The target is an SRPBCC family protein from Nocardiaceae, with the sequence: MAELSISVTRHVNAPVDTVWQVLTDLDNAADTLSGVTSIERLAGEGYAVGTKWRETRKMMGKEASEDMWVAEVDAPTRTVVKANSHGMNYTSGFTLKPDAAGTILEMYFSGESESTSRISKIFTAVFGRLGARVTRKFMAKDLEDIAAKAESLAGK

The starting design is a 68-residue minibinder with the sequence: HKTEEEEAKEDLDELIEHTKKVMREAKKEGKKIFRELKELVVAFFKLMFIAMADKLEKELDEVEKEND

Folding the sequences together gives this model.
Amino acid sequence: MAELSISVTRHVNAPVDTVWQVLTDLDNAADTLSGVTSIERLAGEGYAVGTKWRETRKMMGKEASEDMWVAEVDAPTRTVVKANSHGMNYTSGFTLKPDAAGTILEMYFSGESESTSRISKIFTAVFGRLGARVTRKFMAKDLEDIAAKAESLAGK
Amino acid sequence: HKTEEEEAKEDLDELIEHTKKVMREAKKEGKKIFRELKELVVAFFKLMFIAMADKLEKELDEVEKEND
């Protein structure tokens, strides 16, 4: 079974509860995340296990949508979101740790292929390093957007 | 001087060229392996890098046609 695994960390000058509020505010996510054009809630209310939405992102004039759902919530420090797309199972997660100056925010992203292990292993072994580097840059932009919103709310 | 969009495009172009090199090696393993891997790679781009997915698919179709 092949696996792609990536993480990005950013310090945010805002309290943990403020960062958590921004992360879990699906209704305003399109305003917070510069890459997201719309969020369509599909199931559940608020942000809880089983909450499901369709997230549309735009990149250089092209749009794509993915259905995502909340798998775990340990407020205000940890949450896990899942998606399945085109034969890949994706897991994304956030962990928040308070420190003296604010919050250490980590985003984790991993994927597993539903294809045979040989094809999946070739895909993961070859594209993991370079694809991970590029994906990390896109994840870092999301964290930058989250940080900016949280810091604004905290008066920074 | 580069915008964030220009930098992202350069990164994705680099990834496409890397992918083509990999796929040329995969072609030596056989047509079935090449086609299955192409489907996975294009699907990944459609998920993560939609702006370049059509370009990648076209480029890999061309790799498939190259003389060995």

All structures and effects on binding are computed, not measured, and reflect how a predicted interface is judged.

The first mutant carries L15F and L47K. If these edits are made, binding is predicted to be much poorer than for the reference, the best design so far and at present the starting one. In the reference, binder L15 in helix 1 rests on target L130 and G131, and binder L47 in helix 2 on target E66 and Y90. The mutant cannot be placed reliably on the target, and the added bulk and added charge cannot be judged separately.

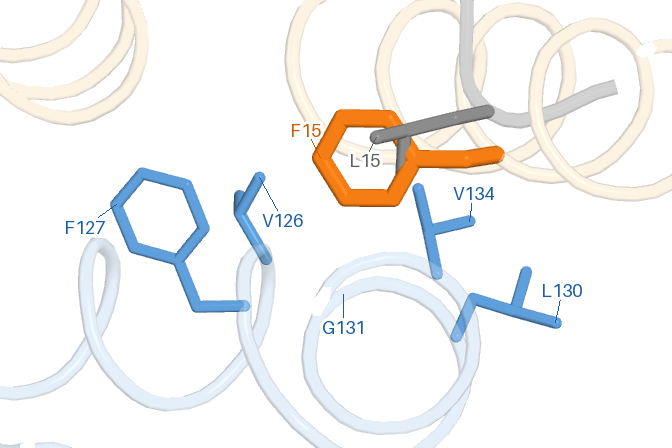
L15F is shown with the old side chain in gray, the new one in orange and target residues, including L130 and G131, in blue. Throughout, dashed lines are the polar contacts of just the one model drawn; the description keeps to bonds found in a majority of the models.

Against the reference, K9F with E36V is expected to lose on binding. Binder K9 only grazes target M60, while binder E36 lies against target I119. Both edits replace a charge with a hydrophobic group, but no dependable complex emerges to show which is responsible.

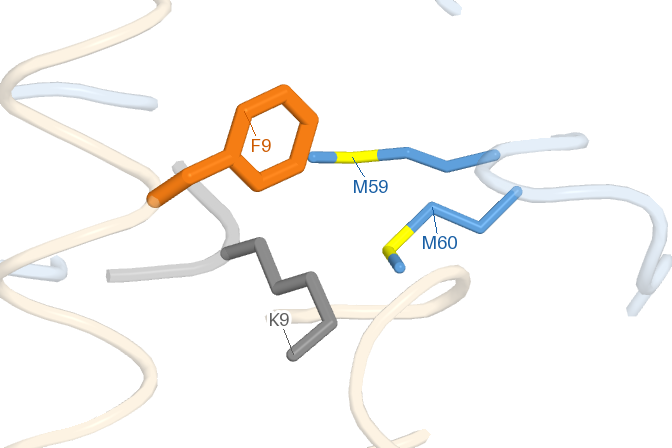
Binder edit K9F is shown beside target M59 and M60.

The modelled interaction of the mutant combining D11E and L47K loses a great deal of strength against the reference. Binder D11 forms salt bridges with target R133 and K137 and touches V134; the mutant's own contacts are uncertain. Both large losses so far share L47K, which suggests that lysine is poorly suited beside target Y90, despite the nearby acid E66.

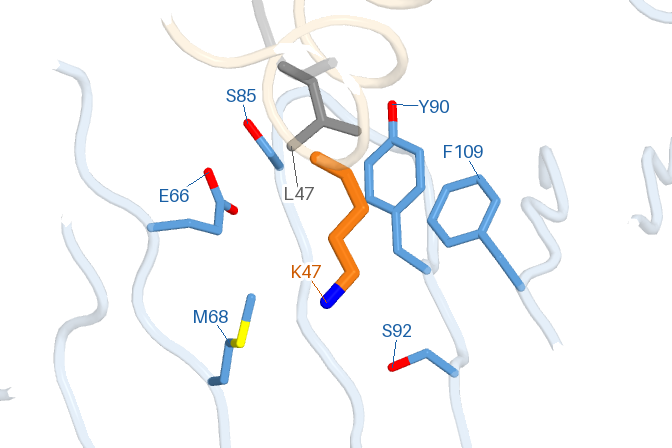
Binder edit L47K is shown among target E66, Y90 and F109.

If I33Q is made, binding is predicted to be poorer. Binder I33, in helix 2, leans on target R118. A polar amide may be a worse partner for the aliphatic part of that arginine, although the mutant's placement is too uncertain to confirm this.

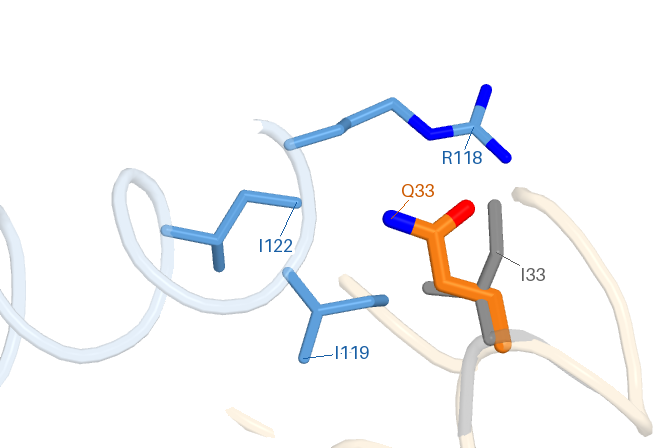
Binder edit I33Q is overlaid on the reference pose, near target R118, I119 and I122.

Against the reference, L12V with F49E likely loses on predicted binding. Binder L12 touches target V134, and binder F49, in the loop after helix 2, covers target V134, T135 and F138. No reliable pose results. Both edits take hydrophobic surface away from the same target helix, so either could account for the loss.

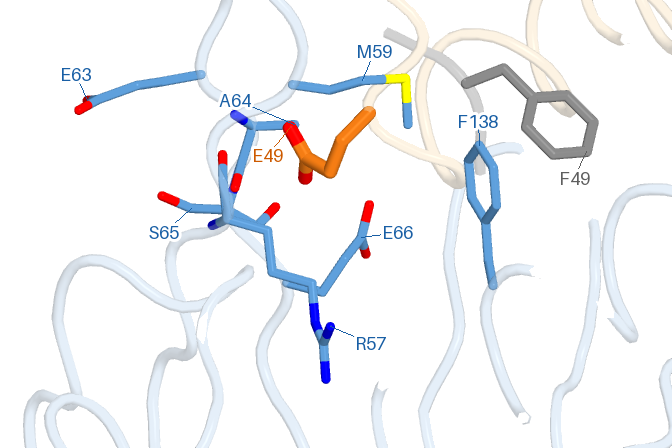
Binder edit F49E is overlaid on the reference pose, near target M59, E66 and F138.

With D11E alone, the computed interaction loses strength against the reference. The charge is unchanged, so the extra methylene may disturb the pairing with target R133 and K137, though the mutant has no trustworthy pose. The loss is smaller than when L47K accompanies this edit, implying that the lysine has its own cost.

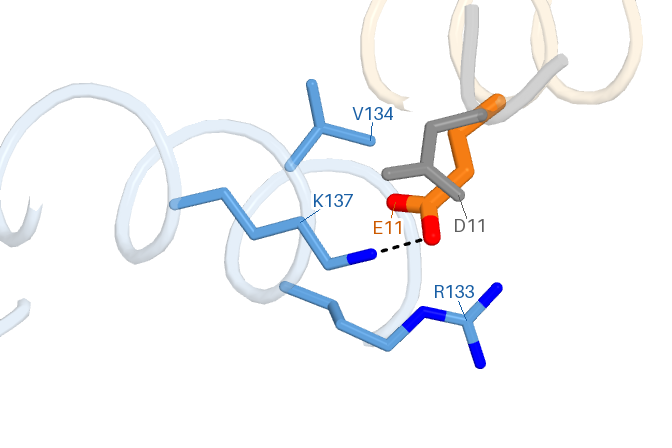
Binder edit D11E is shown with target R133, V134 and K137.

If L37F is made, binding is expected to be poorer. Binder L37, in helix 2, sits against target I122 and F123. Phenylalanine is also hydrophobic, yet the mutant does not dock convincingly, perhaps because the rigid ring needs more room than this site offers.

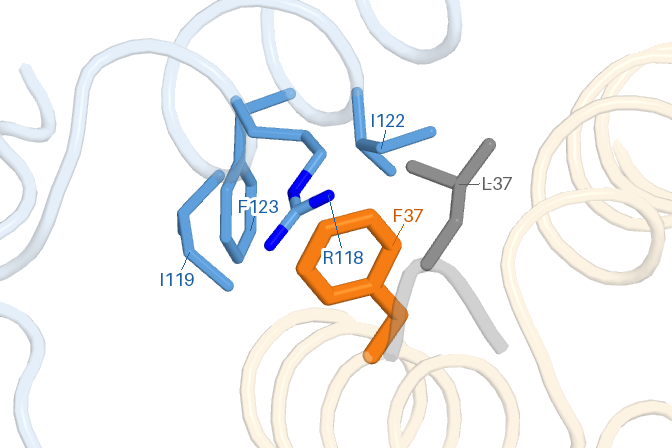
Binder edit L37F is shown next to target I119, I122 and F123.

Against the reference, L37A is predicted to win on binding by a wide margin. Alanine keeps the contact with target I122 and gives up F123. Meanwhile binder V41 exchanges target F123 for V126, and binder I33 leaves target R118. Taken with L37F, this suggests that a small side chain lets helix 2 settle more comfortably against the target helix. L37A is carried forward into the reference.

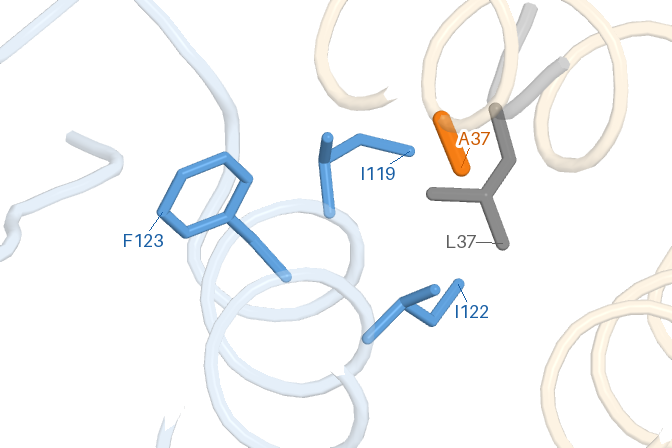
Binder edit L37A is shown next to target I119, I122 and F123.

The modelled interaction of the mutant with L15F and A26F is far weaker than that of the new reference. Binder A26, in helix 1, meets target I122, and binder L15 meets target L130 and G131. The mutant has no well-defined pose. Either ring could crowd the facing helices, and L15F has not been tested alone.

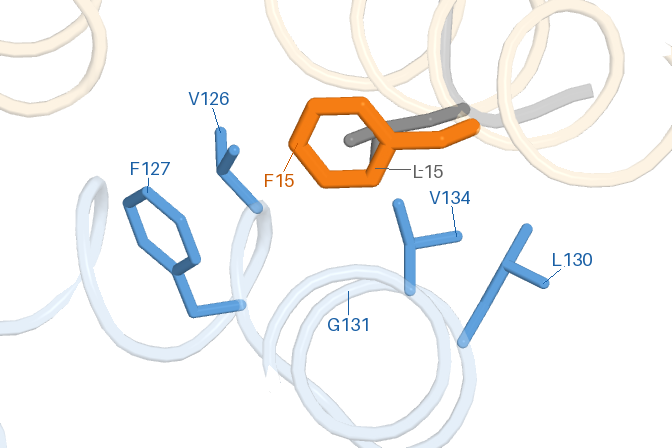
Binder edit L15F is shown against target F127, L130, G131 and V134.

If V22Y is made, binding is predicted to be much poorer. Binder V22, in helix 1, nestles against target A125 and V126. With tyrosine there, no credible arrangement is found, plausibly because a large ring cannot occupy a space that suits valine.

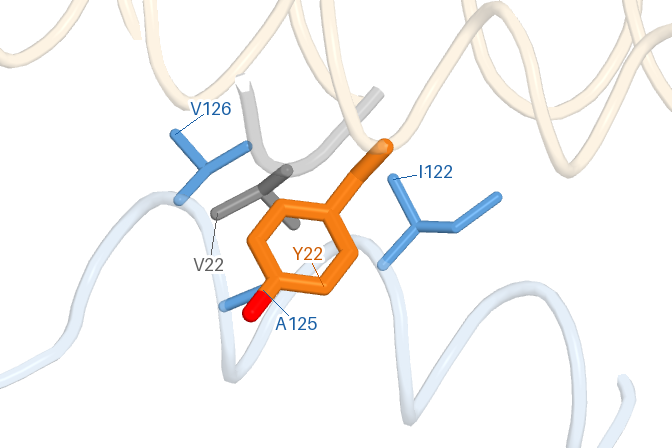
Binder edit V22Y is shown with target I122, A125 and V126.

Against the reference, A43Q with A51L is expected to lose heavily on binding. Binder A43 only brushes target H86, M88 and Y90, whereas glutamine hydrogen-bonds to H86. In the binder loop, L51 keeps target M59 but loses M60, and binder I50 parts from target K62. Binder F44 and M48 gain contacts, so the contacts alone do not explain the loss; leucine may distort the loop.

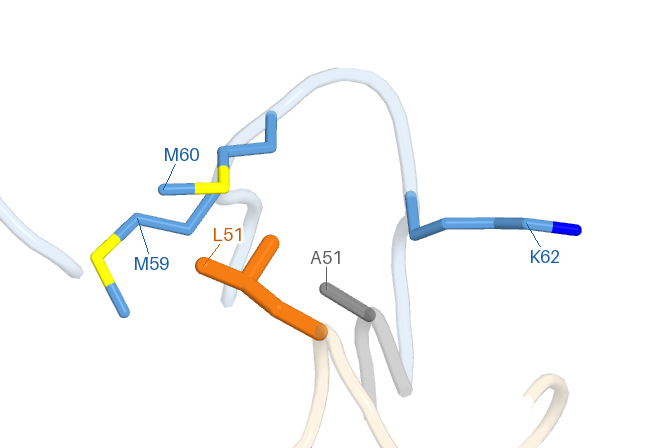
Binder edit A51L is shown beside target M59, M60 and K62.

With V22F and L40F, the computed interaction loses much of its strength against the reference. Binder L40, in helix 2, lies against target M88 and F123, and the mutant cannot be positioned with confidence. The result resembles that of V22Y and is consistent with crowding at binder position 22, but leaves the effect of L40F unresolved.

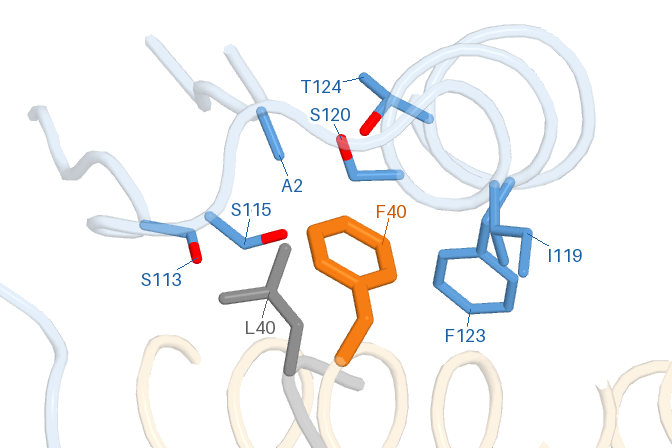
Binder edit L40F is shown among target S113, I119 and F123.

If L40I and K55P are made, binding is predicted to be much poorer. Isoleucine retains target M88 and F123, and binder position 55 has no persistent target contact before or after. Binder I33 regains target R118, while binder A8 loses target F138. These modest shifts hardly explain the outcome. Proline may disrupt helix 3, or the β-branched isoleucine may sit badly in helix 2.

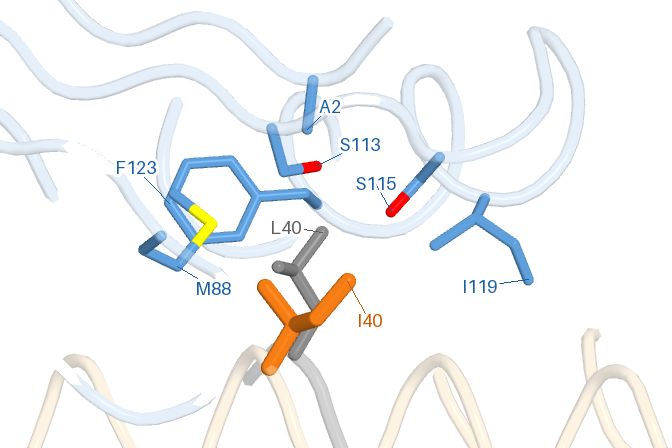
Binder edit L40I is shown among target M88, I119 and F123.

Against the reference, L47V with A51G likely wins on predicted binding. Binder L47 touches target E66, Y90 and F109, of which valine keeps only Y90, and glycine merely skims the target M59 and M60 that alanine rested on. Binder L12 takes over target M60 from binder E5, and binder M48 and I50 reach target T135 and R57, respectively. Smaller residues may let the loop seat better, although neither edit is isolated. Both enter the reference.

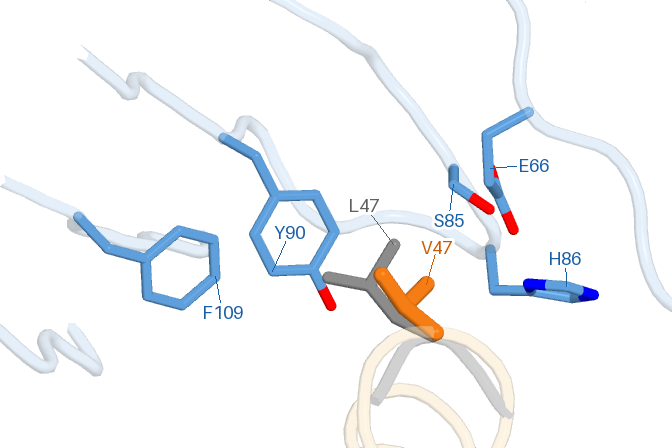
Binder edit L47V is shown with target E66, Y90 and F109.

The modelled interaction of the V22K mutant loses strength against this reference. Lysine holds target V126 but not A125. Binder H18 gains a hydrogen bond to the backbone of target V126, which binder M23 now also touches, yet binder V41 and F45 both lose target F127. As with the aromatic replacements, a larger side chain here seems to disturb the fit.

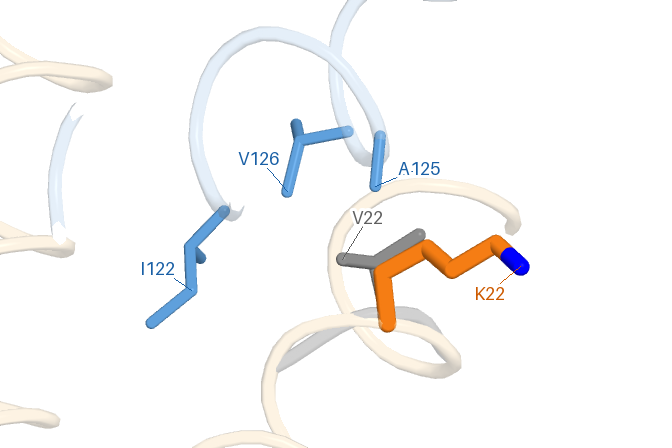
Binder edit V22K is shown with target I122, A125 and V126.

If D11E and I50P are made, binding is expected to be poorer. Glutamate keeps the salt bridge to target K137 but loses V134. Binder I50 spans target R57, K62, E63 and A64, whereas proline reaches only M59 and A64. Binder V47 and F49 pick up target E66 and M59, respectively, and binder M48 loses target T135. Since D11E alone is unfavorable in the starting design, the loss cannot be assigned to proline.

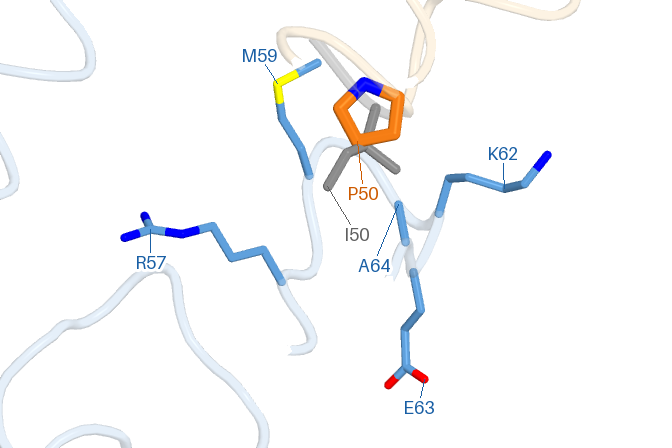
Binder edit I50P is shown against target R57, M59, K62 and A64.

Against the reference, E4F with V41I is predicted to win on binding. Binder E4, in helix 1, pairs with target K141 but lies near the like-charged E144; phenylalanine instead lies across target K137, F138 and K141. Binder I41 keeps target F127 and releases V126, which binder H18 also leaves. Binder E5 and K9 engage target M60, the former with a hydrogen bond to its backbone. Added hydrophobic contact and relief of repulsion may both help, but the edits are not separated. Both are kept.

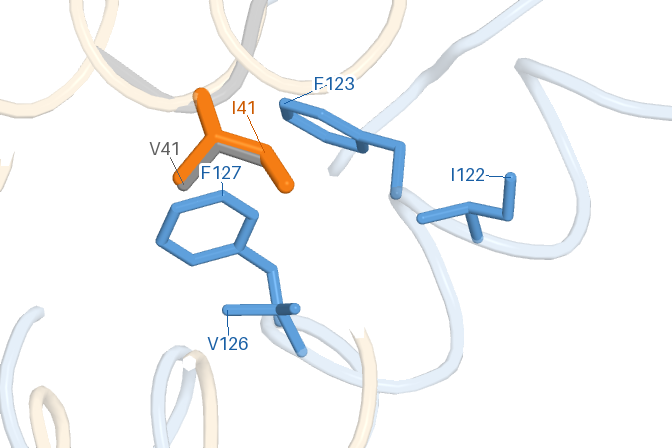
Binder edit V41I is shown with target F123, V126 and F127.

The best design overall carries E4F, L37A, V41I, L47V and A51G. Its interface is modelled with confidence, and it is predicted to bind far better than the start. Its sequence is: HKTFEEEAKEDLDELIEHTKKVMREAKKEGKKIFREAKELIVAFFKVMFIGMADKLEKELDEVEKEND

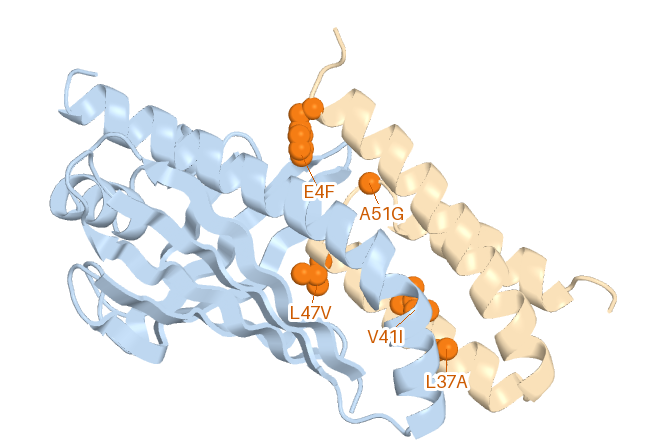
The final complex is shown with the target in pale blue, the binder in pale orange and the side chains that differ from the start as orange spheres.

The predictions favor a binder that covers the hydrophobic helical surface of the target from I119 to F138. In binder helix 1, L12, L15 and V22 supply aliphatic contacts, and F4 adds a ring at target F138. Acidic binder residues flank this surface: E7, D11 and E14 pair with target R133 or K137, and binder E29 with target R118. Aspartate is preferred to glutamate at position 11. In helix 2 and the following loop, hydrophobic L40, I41, F44, M48, F49 and I50 carry the interface, with F44 reaching both the target's strands and its F123 and F127.

The predictions also favor small side chains at several binder positions: alanine at 37, valine at 22 and, tested as a pair, valine at 47 with glycine at 51. They disfavor phenylalanine at 37, tyrosine or lysine at 22, glutamine at 33 and lysine at 47. Phenylalanine at 15, 26 or 40, glutamate at 49, leucine at 51 and proline at 50 or 55 are suspect, but appear only alongside other edits. On this target, added bulk or an extra hydrogen bond does not ensure better predicted binding, and the largest computed gain comes from shortening a side chain.